# Residue replacements in a minibinder against a Pseudomonadota SH3 domain-containing protein

The target was an SH3 domain-containing protein from Pseudomonadota.

Target sequence: MADPQNRERFELRRQSDALVYVFVRRARPDGTVGYQRQDQDLWIEHRPDWGWVAWDPESGSCTGRPWNVLPADQGDHPPEGDWVSRKGAKSYVYRLVYVS

Starting minibinder sequence: SAEEVDELTRRIARVLKAANAIGASDELINKLVRLMFQVAEFYIKLKKLSEEEQRRRLEEHRRELRRLEREYERERARAEARARRRQ

Here is the predicted structure of the unmutated complex.
């Protein structure tokens, strides 16, 4: 369980191997707050109706989301737990964990 | 209804978790994840759909999940059968 003050950083831990991506809480150019991947300009952001998601602006579609947490149940931060992504023909399963 | 979509989402999640745990085929994992995204899109559109269309889409997604559950059980059974032959 994450402390609210400890929600500055999370990891997405890919479950098929040992890969880990680190996301850091940051202000976005549009004034909203999101979580940016530390090594790339890629974001987990809150979108109306969708909740917390990875979003591909080129295709206008969601590319990652929590497994079974409905948008209304997610609150003000990306939920910990199981996340799924899709990238082309491949799908991935991650665990989202807040870290210090 | 939102309750029925929540239930379906939880069922998909249970199957996906089980499939991931046994190292199921990429094909099965991809199908489960695709269904999960389709159900998420359906949830977002609920207010805009007639009750008849909601029911139709819900049943369509339930049928797909039942197909994927059977695929999962076949993969699990094969893995168990291989393990027994080695004992």
């Amino acid at each position: 369980m994450a402390d609210p003050q400890n929600r500055e950083r999370f990891e997405l831990r890919r479950q098929s191997d040992a890969l880990v991506y680190v996301f850091v809480r940051r202000a976005r150019p549009d004034g909203t707050v999101g979580y940016q991947r530390q090594d790339q300009d890629l974001w987990i952001e809150h979108r109306p109706d969708w909740g917390w998601v990875a979003w591909d602006p080129e295709s206008g579609s969601c590319t990652g989301r929590p497994w079974n947490v409905l948008p209304a149940d997610q609150g003000d931060h990306p939920p910990e737990g199981d996340w799924v992504s899709r990238k082309g023909a491949k799908s991935y399963v991650y665990r989202l964990v807040y870290v210090s | 209804s939102a309750e029925e979509v929540d239930e379906l989402t939880r069922r998909i999640a249970r199957v996906l978790k089980a499939a991931n745990a046994i190292g199921a085929s990429d094909e099965l994992i991809n199908k489960l994840v695709r269904l999960m995204f389709q159900v998420a899109e359906f949830y977002i559109k609920l207010k805009k759909l007639s009750e008849e269309e909601q029911r139709r889409r819900l049943e369509e997604h339930r049928r797909e999940l039942r197909r994927l559950e059977r695929e999962y059980e076949r993969e699990r059974a094969r893995a168990e059968a291989r393990a027994r032959r080695r004992q």

All structures and binding effects described here were predicted computationally, and none was measured in a laboratory.

## 1. F37M

Each mutant was built on and compared with the best design so far, termed the template. F37M replaced a phenylalanine in binder helix 2 that lay across target residues C62–R65 and V84–R86. Its effect on binding was evaluated, and the prediction was neutral. M37 kept only the V84–R86 side of the patch, while binder E41 left target W50 and binder R34 approached the like-charged target R86. A flexible nonpolar chain apparently could substitute for the ring, but the template was unchanged.

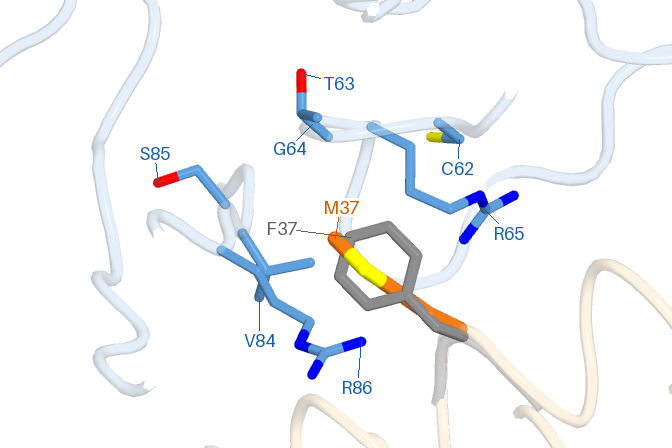
F37M with target C62–R65 and V84–R86; close-ups show the old side chain in gray, the new one in orange and target residues in blue. Here and below, any dashes link polar atoms that lie close in one sampled model; the text follows the consensus of the predictions, so the two can differ.

## 2. A13Q

A13, in binder helix 1, rested against target N68. With A13Q, the modelled interaction was undermined. Q13 contacted target W67 instead and formed no hydrogen bond to the target, so its polar amide may have been a poor partner for the indole ring. Alanine was retained.

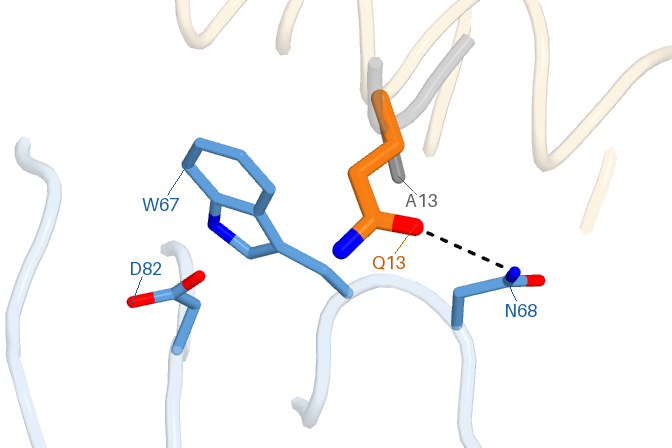
A13Q with target W67, N68 and D82.

## 3. F37D

This replacement put aspartate in place of the binder ring covering target C62–R65 and V84–R86. In the computed complex, the mutant bound less favorably than the template and was dropped. It could not be placed reliably on the target. Despite the nearby target arginines, a short, charged side chain probably could not make up for the lost nonpolar surface.

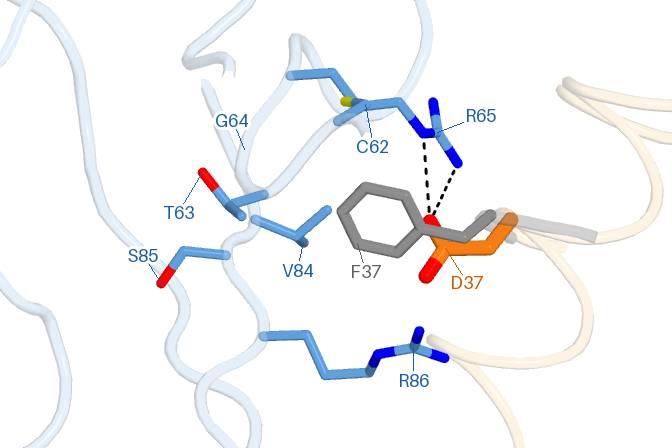
F37D with target C62–R65 and V84–R86.

## 4. N20M

N20, in binder helix 1, only grazed target Q15 and V93. N20M was judged a winner for predicted binding and entered the template. M20 settled against target Q15, W67 and V93. The longer, nonpolar side chain probably reached a hydrophobic surface that the short amide had left poorly covered.

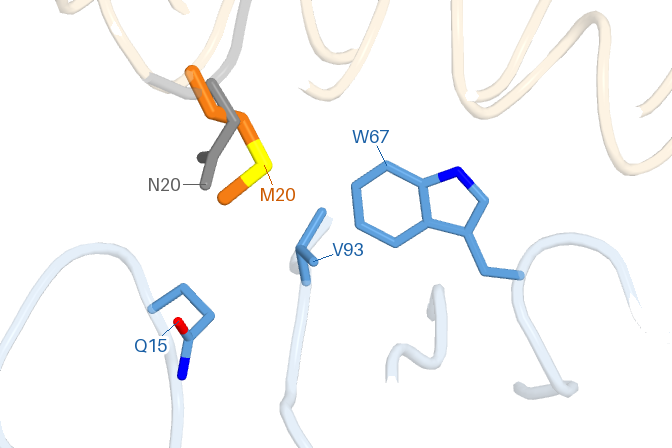
N20M with target Q15, W67 and V93.

## 5. M20N/N30S

Binder M20 contacted target Q15, W67 and V93, while N30, in helix 2, hydrogen-bonded to target S91 and to the backbone of A89 and S91. Engineered into the template, M20N/N30S greatly loosened predicted binding and was discarded. N20 touched only W67, S30 scarcely reached S91, and binder M36 and Y43 lost contact with target V84 and L70/P71, respectively. Undoing the preceding gain presumably contributed, as may the lost hydrogen bonds, but this mutant did not separate the effects.

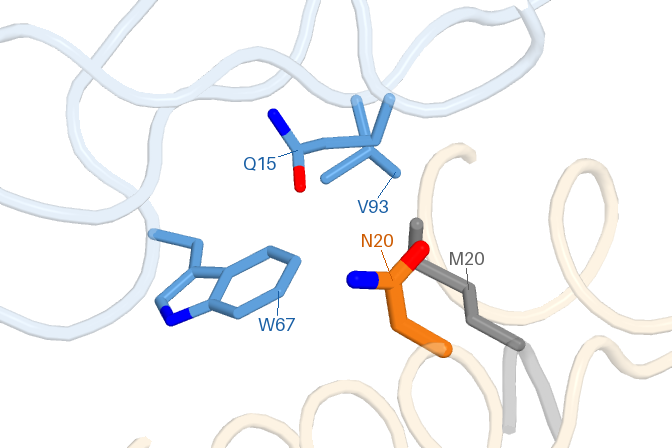
M20N with target Q15, W67 and V93.

## 6. R34D/R82E

Neither R34, in binder helix 2, nor R82, in helix 3, made a persistent target contact. The pair of replacements was evaluated for binding, and the prediction was favorable, so both were carried forward. D34 formed a salt bridge with target R86, whereas E82 remained unengaged. Binder D26 also gained a salt bridge with target K90, and binder L16 met target V93. Better charge complementarity with this basic target loop was a plausible cause, although neither replacement was tested alone.

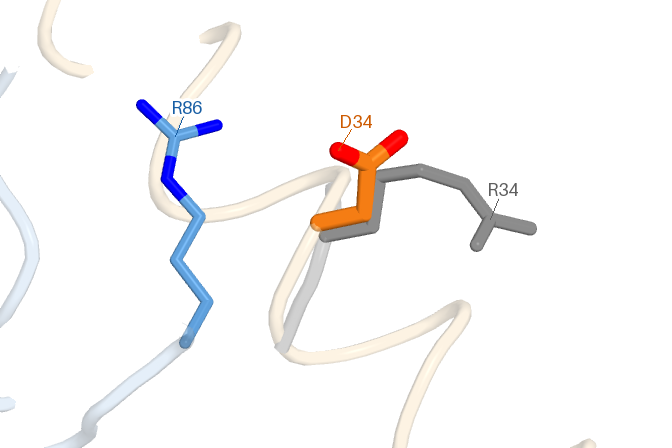
R34D with target R86.

## 7. M36I

M36, in binder helix 2, lay against target W67 and V84. Owing to M36I, the predicted interaction was weakened, and the template kept methionine. I36 held on to V84 but no longer reached W67. The lost contact need not have been the cause: isoleucine branches close to the backbone, and that shape may have fitted this helical position poorly.

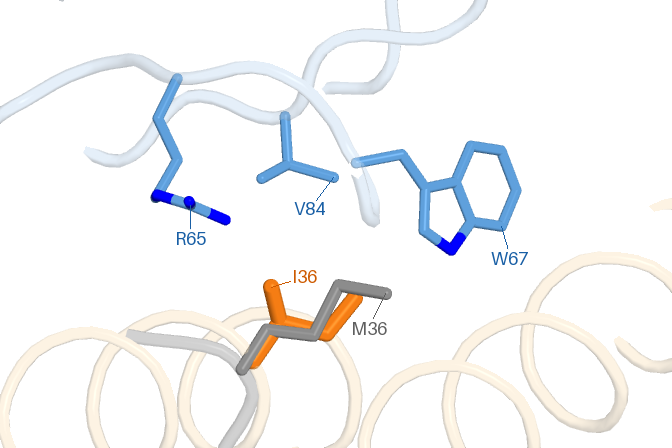
M36I with target R65, W67 and V84.

## 8. A13W

In the template, the methyl group of binder A13 touched target W67 and N68. In the modelled complex, the A13W mutant bound more favorably and became the new template. W13 spread over target W67, D82, V84 and V93. Binder T9 and R10 also met W67, while binder D6 left target L70 and binder L16 withdrew from W67 and V93. The broad indole probably covered this largely nonpolar patch as neither alanine nor glutamine could.

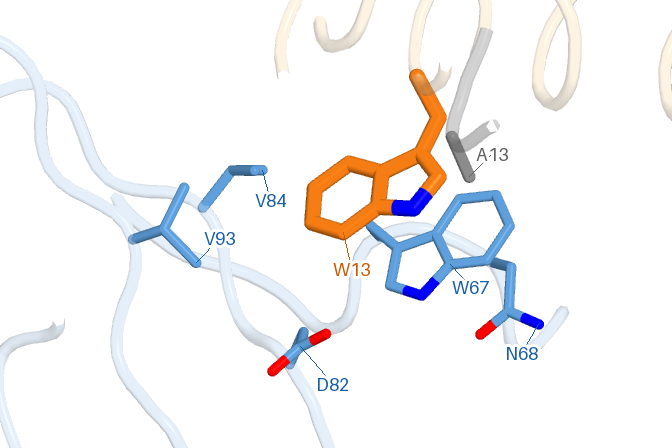
A13W with target W67, N68, D82, V84 and V93.

## 9. A40Q

A40, in binder helix 2, sat against target R65. A40Q was a loser for predicted binding by a wide margin and was not adopted. Q40 kept the R65 contact and added a hydrogen bond to it, and binder M36 gained contact with target V84. In helix 1, however, binder R10 lost target W67 and W13 lost V84. The local contacts did not explain so large a penalty, though the helix 1 changes suggested altered seating of the binder.

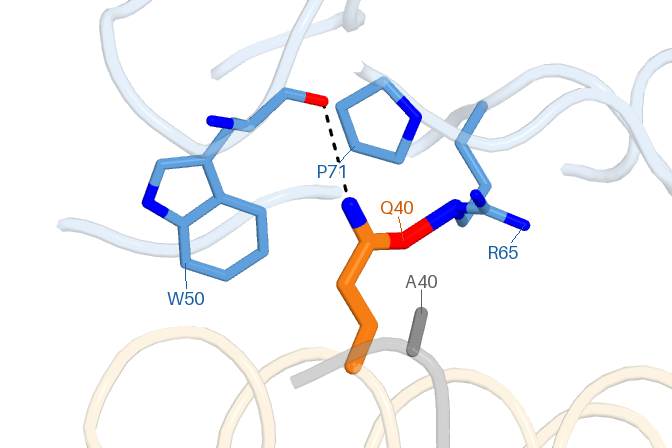
A40Q with target W50, R65 and P71.

## 10. V33Y

V33, in binder helix 2, contacted target S91. Introduced into the template, V33Y sharply loosened predicted binding and was rejected. No dependable arrangement of the complex emerged, so no contacts could be assigned to Y33. The phenol ring was probably too large for the space between helix 2 and the target.

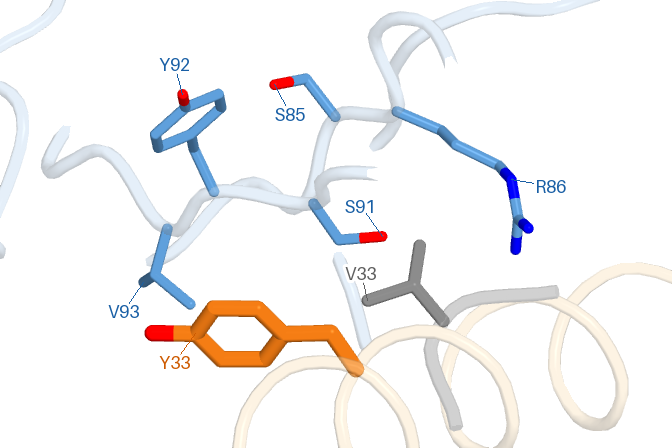
V33Y with target S85, R86, S91, Y92 and V93.

## 11. L16Q

L16, in binder helix 1, made only marginal contact with target V84 and V93. When L16Q was evaluated for binding, the prediction was strongly unfavorable, and leucine stayed. Q16 touched target W67, which binder T9 and R10 both lost. Binder W13 exchanged target V84 for N68, and binder V33 picked up V84. Leucine may have supported the hydrophobic packing that positioned helix 1, a role for which a polar amide would be ill suited.

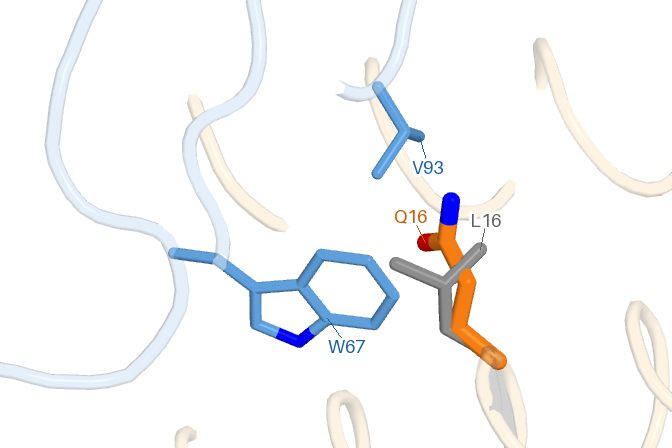
L16Q with target W67 and V93, the old binder superimposed on the new pose.

## 12. I44W

I44, in binder helix 2, leaned on target D49 and W50. As a result of I44W, the computed interaction was severely undermined, and the template was left as it was. The mutant's position on the target was too uncertain to interpret. Tryptophan preserved hydrophobic character, so its bulk or flat shape was the likelier problem next to W50.

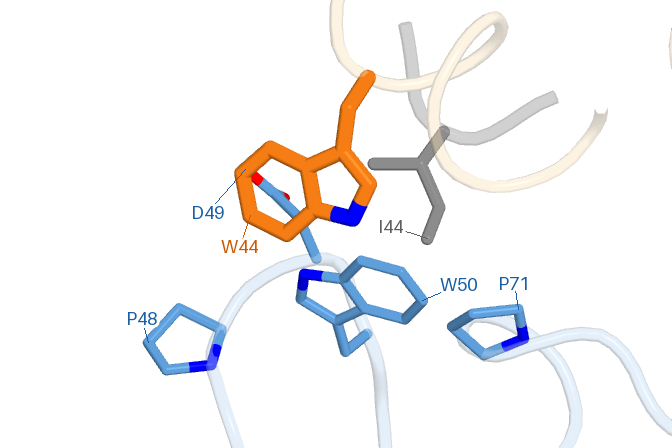
I44W with target P48, D49, W50 and P71.

## 13. N30E

Binder N30 touched target R86 and hydrogen-bonded to target S91 and the backbone of A89 and S91. In the predicted complex, the N30E mutant bound far less favorably than the template and was set aside. E30 merely brushed target A89, K90 and S91, and the hydrogen bonds were gone. Glutamate is longer than asparagine and its carboxylate cannot donate a hydrogen bond. Together with the poor reach of serine in mutant 5, this suggested that the loop required both the length and the amide of asparagine.

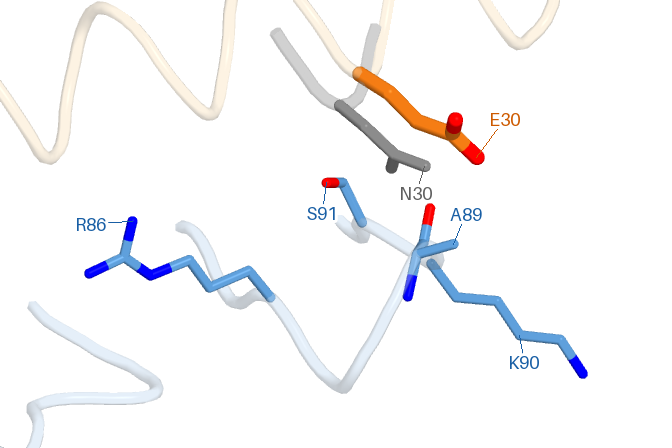
N30E with target R86, A89, K90 and S91.

## 14. V33A

This replacement trimmed the binder valine beside target S91 to a methyl group. V33A ranked as a heavy loser for predicted binding and was not kept. A33 still touched S91, but the binder shifted, and its R10, W13 and M20 lost target W67, V84 and V93, respectively. Since a larger and a smaller residue both fared badly, valine probably acted as a spacer that set how the binder sat on the target.

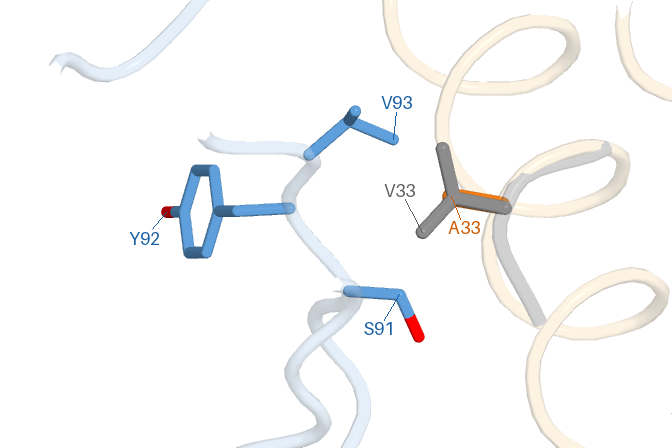
V33A with target S91, Y92 and V93, the old binder superimposed on the new pose.

## 15. M36L

Binder M36 rested against target W67 in this template. Engineered into it, M36L tightened predicted binding and was carried forward. L36 only skimmed target V84, and binder W13 lost its V84 contact, so the interface contacts did not account for the gain. Leucine favors helices and, unlike isoleucine, is unbranched at the β-carbon, so it may have improved the binder's own packing.

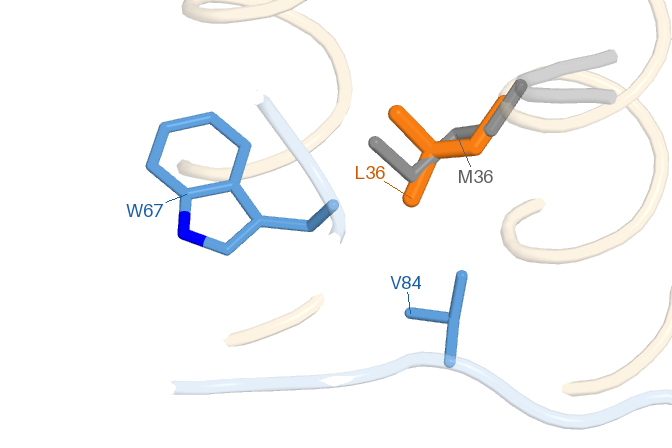
M36L with target W67 and V84.

## 16. T9W

T9, in binder helix 1, touched target W67. T9W was assessed for its effect on binding, and the prediction was unfavorable, so threonine remained. W9 contacted target W67, N68 and L70 and hydrogen-bonded to the W67 backbone. Binder W13, M20 and N30 gained target V84, Y92 and R86, respectively, but binder F37 lost target C62 and S85, and I44 lost target D49. Accommodating another indole on helix 1 may have disturbed helix 2 enough to outweigh the added contacts.

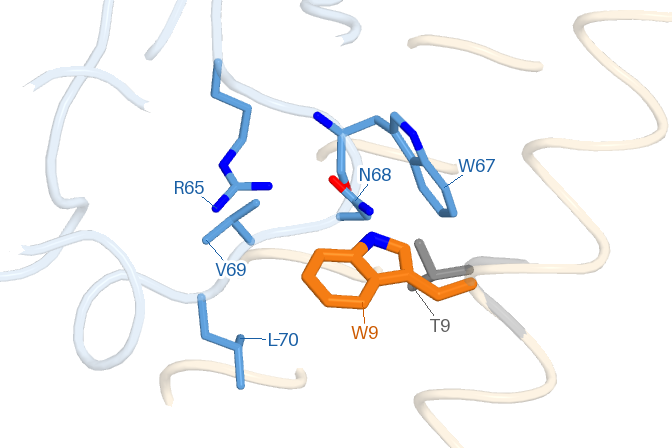
T9W with target R65 and W67–L70.

## 17. A40R

This replacement put arginine in place of the binder alanine facing target R65. With A40R, the predicted strength of the interaction was essentially undisturbed, and the template kept alanine. R40 lay along target W50 and R65 and hydrogen-bonded to the backbone of target N68 and V69. Binder L36 gained a backbone hydrogen bond to R65, and binder W13 regained target V84. Repulsion between R40 and R65 may have offset these additions. Tolerance of arginine also argued against size alone as the explanation for A40Q.

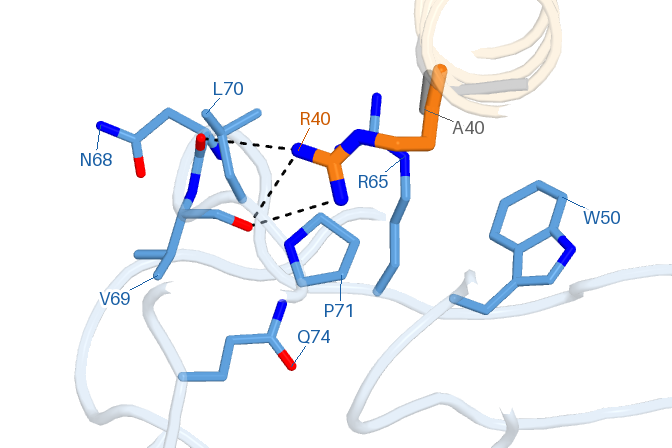
A40R with target W50, R65, N68–P71 and Q74.

## 18. F37Y

F37Y added a hydroxyl to the binder ring spanning target C62–R65 and V84–R86. In the modelled complex, the mutant bound less favorably than the template and was not retained. Y37 hydrogen-bonded to the backbone of target G64, R65 and V84 but lost T63 and S85, while binder W13 and V33 gained contact with V84. The new bonds probably did not repay the cost of burying a polar group, consistent with methionine being tolerated here and aspartate disfavored.

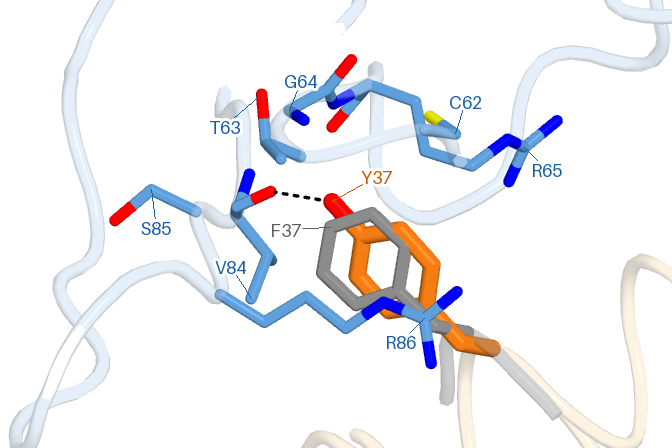
F37Y with target C62–R65 and V84–R86.

## Final design and target preferences

The best design was mutant 15, which carried A13W/N20M/R34D/M36L/R82E. It was predicted to bind far better than the starting design, and its interface was modelled with confidence.

Final sequence: SAEEVDELTRRIWRVLKAAMAIGASDELINKLVDLLFQVAEFYIKLKKLSEEEQRRRLEEHRRELRRLEREYERERARAEAEARRRQ

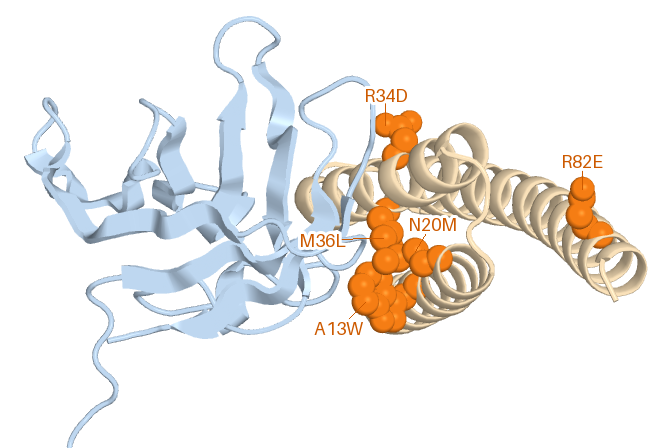
The final complex, with the target in pale blue, the binder in pale orange and side chains that differ from the start as orange spheres.

On binder helix 1, the predictions favored large nonpolar side chains facing the target surface around W67 and V93: tryptophan at 13 and methionine at 20, supported by leucine at 16. Polar amides fared worse at all of these positions.

On helix 2, they favored asparagine at 30 for hydrogen bonding to the target A89–S91 loop, valine at 33, leucine at 36, and phenylalanine or methionine at 37 against target V84–R86. Alanine sufficed at 40, where arginine was tolerated, and isoleucine suited 44 beside target W50. Acidic binder residues at 26 and 34 complemented target K90 and R86, although D26 was never varied and D34 was introduced only alongside E82.

The predictions disfavored aspartate or tyrosine at binder position 37, glutamate at 30, large size changes at 33, isoleucine at 36, glutamine at 40, and tryptophan at 9 or 44. Overall, they favored well-fitted nonpolar side chains and an intact N30 anchor over extra bulk or additional hydrogen bonds.